The target is a PaaI family thioesterase from a Dehalococcoidia bacterium, possibly a single domain of it: MSTRIMVLVSVSPETIARWQEAFRGTMMELVGFTIVSASKQLVLAEVPFKPELRQVTGLFHAGVLLTLADTAATTLANLHTPSSPEEFDPARFPLTVQLNANFIRNSETTRLVAESVPVHVGRRTIVVRTDVRDAGGRLLATVTNTLVPASDSGSNPTR

The starting design was an 89-residue minibinder: ISPRNLRIAEDLAGRDGSRWSEEDRRAALRVALELNDDIRRLLAELEEDPDGEDARRRRERLERYSRILNRVPERIAEAALADLAAASQ

Predicted complex (target, then binder):
Amino acid sequence: MSTRIMVLVSVSPETIARWQEAFRGTMMELVGFTIVSASKQLVLAEVPFKPELRQVTGLFHAGVLLTLADTAATTLANLHTPSSPEEFDPARFPLTVQLNANFIRNSETTRLVAESVPVHVGRRTIVVRTDVRDAGGRLLATVTNTLVPASDSGSNPTR
Amino acid sequence: ISPRNLRIAEDLAGRDGSRWSEEDRRAALRVALELNDDIRRLLAELEEDPDGEDARRRRERLERYSRILNRVPERIAEAALADLAAASQ
């Protein structure tokens, strides 16, 4: 029987800044992905508008919305693993095995914001819902990720 | 962030996000983004000048903004989860 009171706190700005350093040289840097706030209850993340992120029509490429949502969802899912946020280890991130998106609107002239929340947290699967919005709060897409642990605890449990 | 927007952020942080109006939700996103922009700026300034004459003031502001930014996203999560629960009816 556990006697501890669980205290849910957001990840510190200093730790988030260290995570941002790990994005250098990746697609996350390319699109300008940044984490605004991270906790087990919510990841809030953003991507700025850059001309390079347009599709030929001038709208944001749908892949940018997906990159934002997938990275935010993976960040949230990782906070539900036993790993410490300060020990940020991308090799141990839960892996997306299914991603389902509904694109509702697109906007070429505003930063994009992702709001990721947990739908289900189990031992074998994590399900995350992400809403992608413009800076004014208008819904652009809904995305659902199903994620599984990166390593099987039965094959190499070194936690 | 302006004093007015900071007061808005504190008010939103103190209320259940599932009870927010649409205007509250838009404002919450706006103030969270402004706080984050300021926090990132403050972190960069402290990295470049950690012992300068303004460092104490910057650390105090960083601590205050971080405390508020910790609370507002929790309320955003409440609103998002309430929307999700309503849609599953």

The site was mostly the face of a β-sheet, with nonpolar target residues (V36, L42, V113, V117) among charged ones (E46, R111, E115, R129). A target helix carrying P13 and E14 flanked it, and the binder's second and third helices lay across both. None of these binders was made or tested, so every structure and outcome here is a prediction.

## Mutant 1

R26->H with A77->I ranked far lower than the starting design, the first baseline. Binder R26 had rested against the target's G136 loop, and A77 against target Q41. The mutant could not be placed confidently on the target. Histidine may lack arginine's reach, or isoleucine may need more room than alanine.

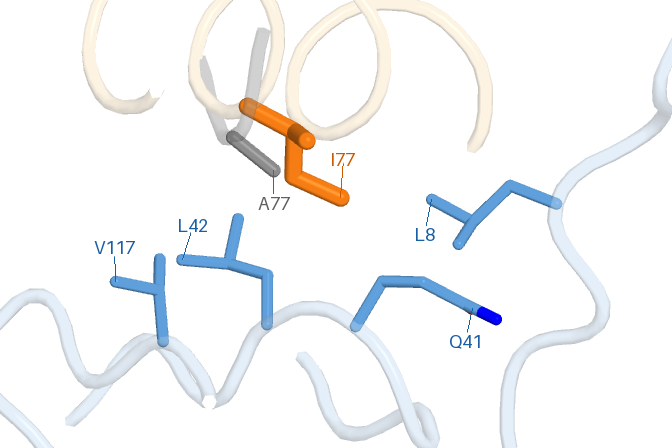
A77->I near target Q41, L42 and V117, with the old side chain gray, the new one orange and target residues blue. Only one of the repeated predictions is pictured each time, with dashes for its possible hydrogen bonds; the discussion ignores those that don't recur across predictions.

## Mutant 2

N36->Y and D37->Y together were predicted to weaken binding. On helix 2, N36 had touched target V36, while D37 formed a salt bridge with target R111 despite lying near the acidic E46. Two tyrosines added bulk and removed that charge pair, and no reliable binding geometry emerged.

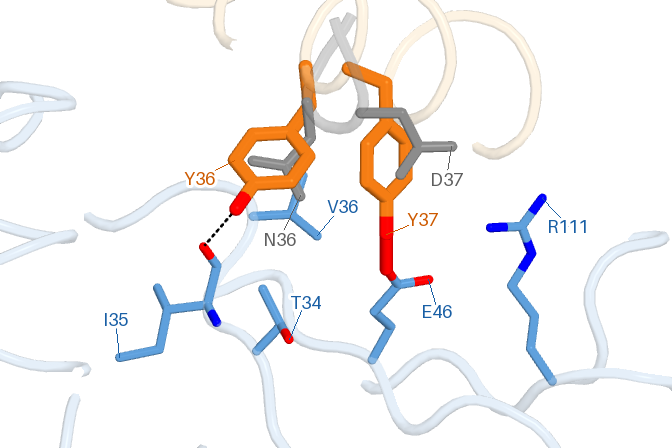
N36->Y and D37->Y near target V36, E46 and R111.

## Mutant 3

The calculation strongly disfavored L29->K with L43->R. These helix 2 leucines had covered target V113 and target P13 and E14, respectively. The new complex was too uncertain to interpret, but putting charges against nonpolar surface usually carries a desolvation cost.

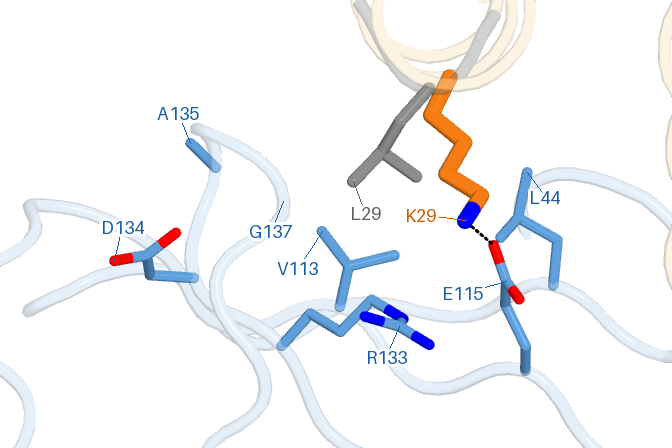
L29->K near target L44, V113 and E115.

## Mutant 4

D37->T with L69->V was computed to be highly unfavorable. Threonine could not keep the salt bridge to target R111, and L69, on helix 3, had only grazed target V36 and S37. No dependable placement was found. Both new residues are β-branched, which may have strained the helices.

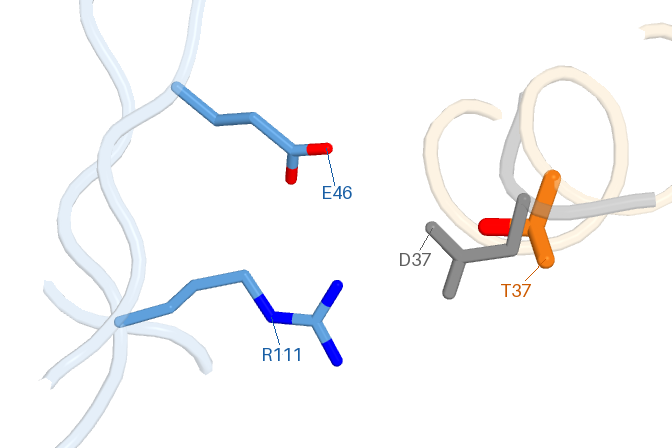
D37->T near target E46 and R111.

## Mutant 5

The pair A32->I and L33->F ranked lower. Binder A32 had sat just within reach of target V36 and L44, and L33 lay against target R111 and V113. Enlarging both neighbors may have crowded helix 2 off the sheet, though the model was too uncertain to show it.

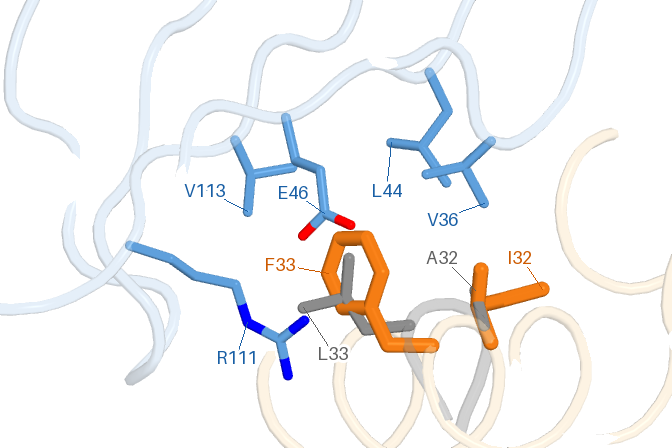
A32->I and L33->F near target V36, L44, R111 and V113.

## Mutant 6

Combining L33->F, S66->E and A77->G was predicted to weaken binding greatly, and left the binder's position unresolved. Besides the ring at 33, this placed a charge where S66 had met target P13 and removed the methyl group that touched target Q41. Glycine also tends to destabilize helices. Any of the three could have been responsible.

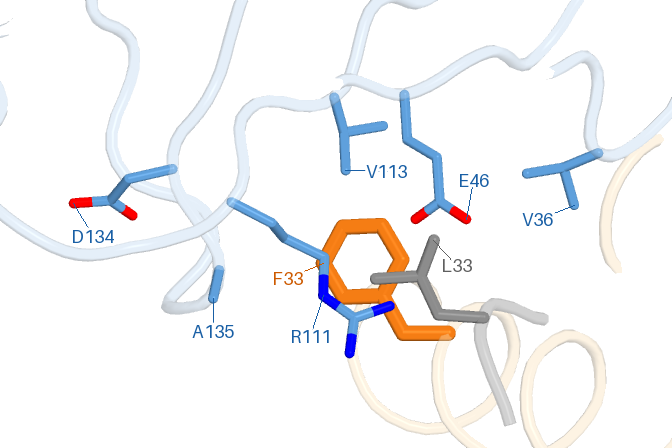
L33->F near target V36, E46, R111 and V113.

## Mutant 7

A32->Y with P73->R ranked far lower. Binder P73 had sat against target S37, and A32 near target V36 and L44. Both replacements were much larger and perhaps could not be accommodated together, but there was no trustworthy complex to inspect.

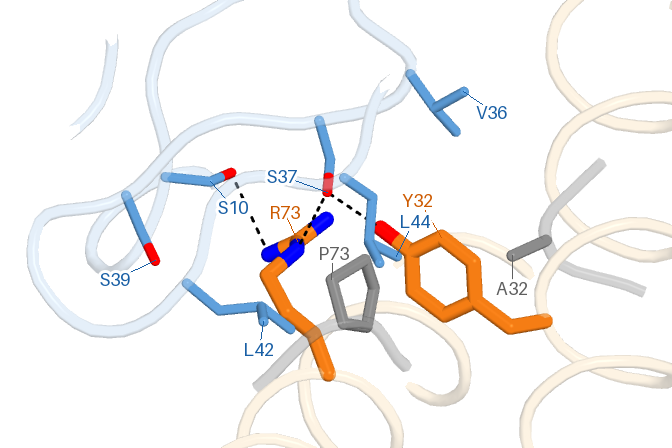
A32->Y and P73->R near target V36, S37, S39 and L44.

## Mutant 8

L43->I, L62->N and S66->V were disfavored as a set. All three binder positions had faced the target helix: L43 on P13 and E14, S66 on P13, and L62 lightly on E14. The docking became uncertain. Isoleucine and valine are nonpolar, but their branching may have fitted this surface poorly.

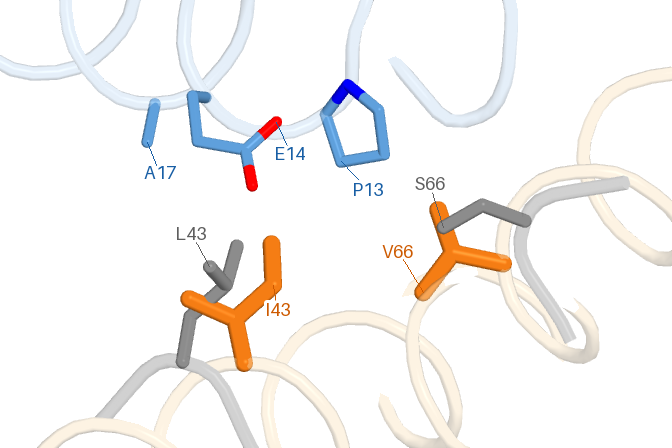
L43->I and S66->V, laid onto the earlier design's pose, near target P13, E14 and A17.

## Mutant 9

P73->H with D83->R was predicted to strengthen binding greatly, and became the baseline. Where proline had touched only target S37, histidine packed against target S37, A38, S39 and L42. It also hydrogen-bonded to both serines and the L42 backbone. A compact ring that both donates and accepts hydrogen bonds suits such a strand edge, and removing proline may have steadied helix 3.

Binder D83 had made no lasting contact, and R83 lay near the like-charged target R133. Elsewhere, binder R26 gained a hydrogen bond to the target G136 backbone and L69 settled on target S37, while A77 left target Q41. The contacts suggest that H73 mattered most, although it was not tried alone.

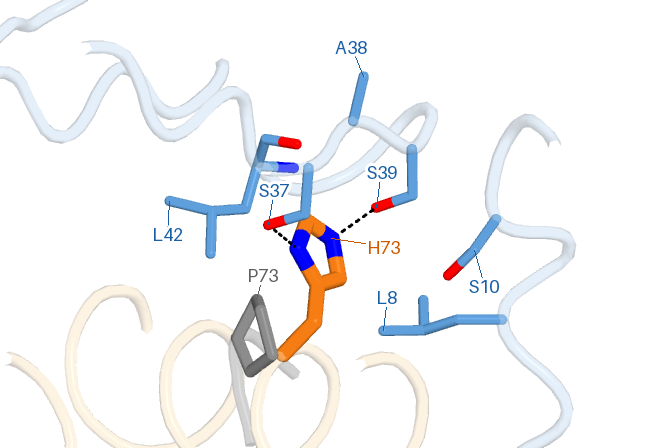
P73->H near target S37, A38, S39 and L42.

## Mutant 10

Against the new baseline, R25->E with N36->D was strongly disfavored. Binder R25 had been close to target R133, so reversing its charge might have looked helpful, but E25 found no steady partner. D36 still touched target V36 and brought a negative charge near target E46, a plausible source of repulsion. The binder also lost R26's hydrogen bond, along with the packing of L69 on target S37 and N70 on target S10.

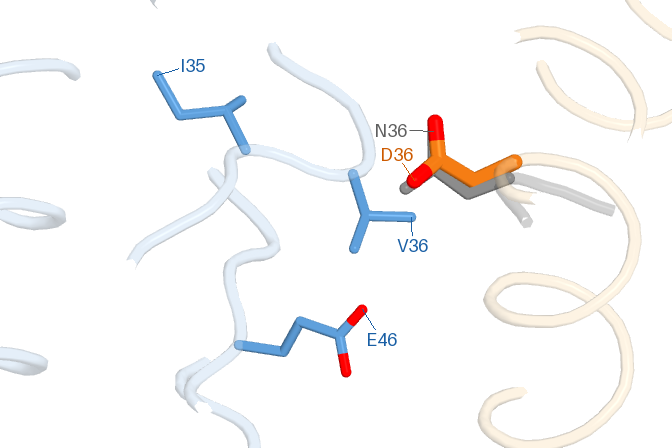
N36->D near target I35, V36 and E46.

## Mutant 11

N36->Q with A80->D ranked far lower, with no clear binding arrangement. Glutamine lengthened the side chain that had rested on target V36, and aspartate put a charge where A80 had skimmed target V117. Poor fit at the first position or a partly buried charge at the second could explain the loss.

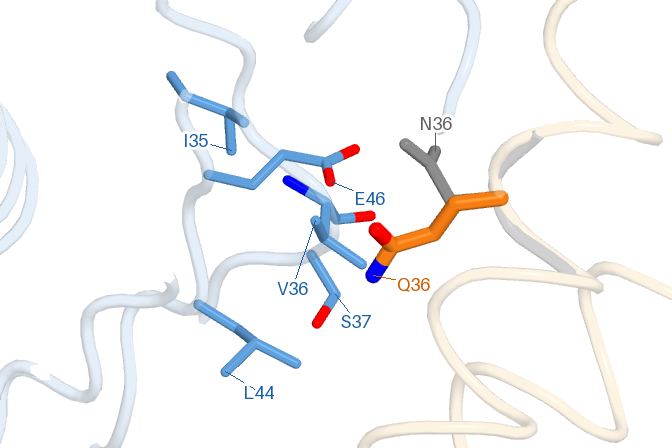
N36->Q, laid onto the earlier design's pose, near target V36, L44 and E46.

## Mutant 12

S66->P, R75->Y and L81->E were computed to be unfavorable together. P66 packed on target P13, which serine had by now only brushed, and binder R25 gained a salt bridge with target E115. Position 75 had no stable contact before or after, while E81 gave up leucine's contact with target V117. A proline within helix 3 may have cost more than the new contacts returned.

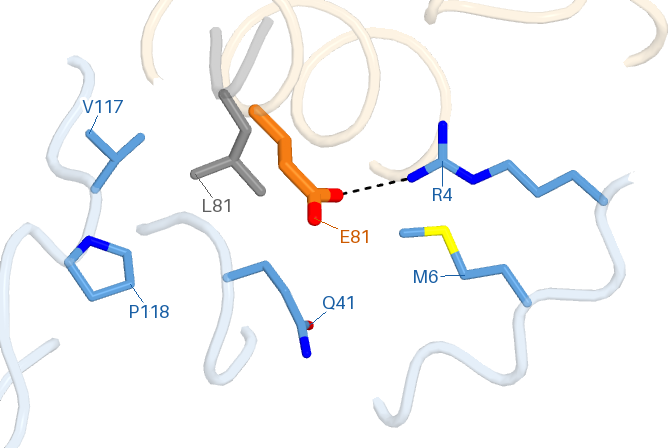
L81->E near target Q41, V117 and P118.

## Mutant 13

L69->Q, L81->N and A87->E ranked higher, and all three were carried into the baseline. Unlike alanine, E87 reached the target, forming a salt bridge with R129. Binder L33 also gained contact with target V36. Q69 traded packing on target S37 for a light touch on V36, and N81 only brushed target V117. The new charge pair is a likely contributor, and close packing by the two leucines was apparently dispensable.

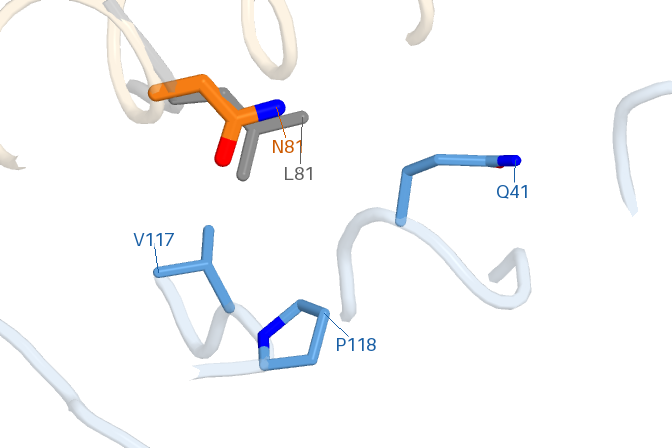
L81->N near target Q41, V117 and P118.

## Mutant 14

The changes L33->M, R40->I and L43->F were predicted to weaken binding sharply. Binder L33 had spanned target V36, E46, R111 and V113, but methionine kept only the last two. I40 lost arginine's contact with target T34, while F43 stayed on target P13 and E14. Binder L29 gained target E115, and N70 left target S10. Thinner packing along helix 2 may account for the drop.

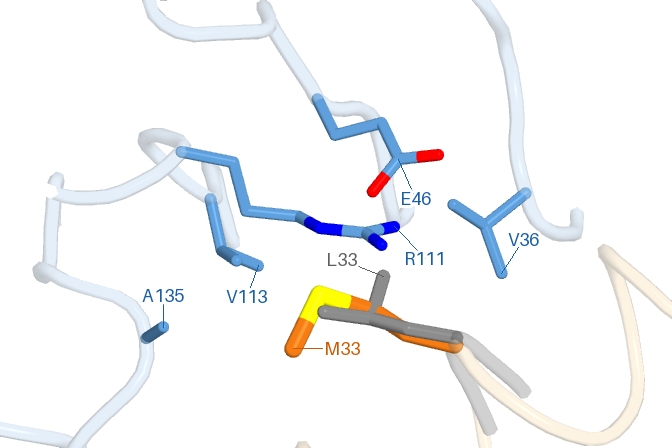
L33->M near target V36, E46, R111 and V113.

## Mutant 15

L29->M, E63->Q and E87->D left the ranking essentially unchanged, so the baseline stayed. M29 kept leucine's contacts with target L44 and V113 and added E115. D87 preserved the salt bridge with target R129, position 63 remained without a steady contact, and binder L84 gained target V119. These conservative changes seem to have kept the chemistry that mattered.

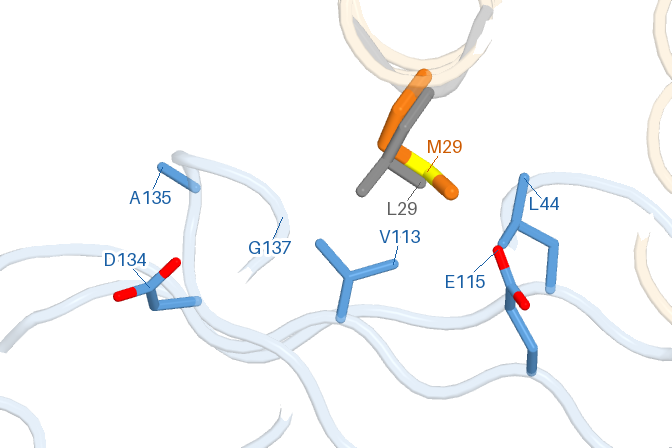
L29->M near target L44, V113 and E115.

## What the predictions favor

The best design was mutant 13, which carried P73->H, D83->R, L69->Q, L81->N and A87->E. It ranked far higher than the start and had a confidently modelled interface: ISPRNLRIAEDLAGRDGSRWSEEDRRAALRVALELNDDIRRLLAELEEDPDGEDARRRRERLERYSRIQNRVHERIAEAANARLAAESQ

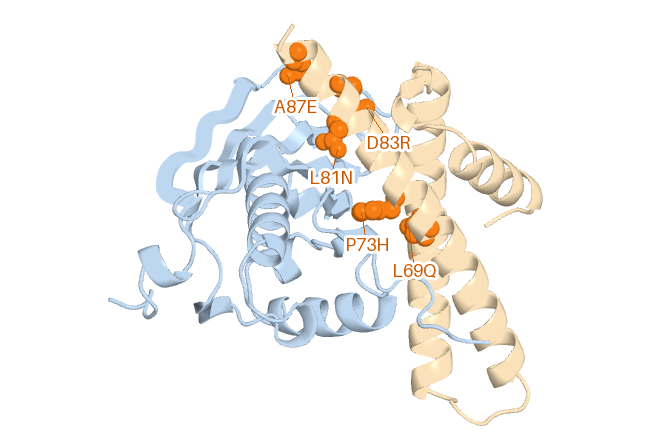
The final complex, with the target pale blue, the binder pale orange and side chains that differ from the start as orange spheres.

On helix 3, the predictions favored histidine at binder position 73, hydrogen-bonding to target S37, S39 and the L42 backbone, with I76 and A77 packed on L42. Farther along, they favored complementary charges. Binder R83 paired with target E115 in the final model, although it remained near R133, and an acid at 87 paired with target R129 beside the packing of L84. Polar residues were accepted at 69 and 81.

On helix 2, the calculation favored nonpolar side chains of moderate size over the sheet: leucine or methionine at 29 on target L44 and V113, and leucine at 33 on target V36 and V113. Binder I39 and L43 covered target P13, with N36 on target V36, R40 on T34 and R26 on the G136 loop.

Every mutant that altered binder position 32, 33, 36, 37, 43, 66 or 77 ranked lower. Changes always came in groups, so these are cautions rather than individual verdicts. The predictions argue against added bulk at 32 and 33, charges over the nonpolar patches, another acid near target E46, and new proline or glycine within helix 3.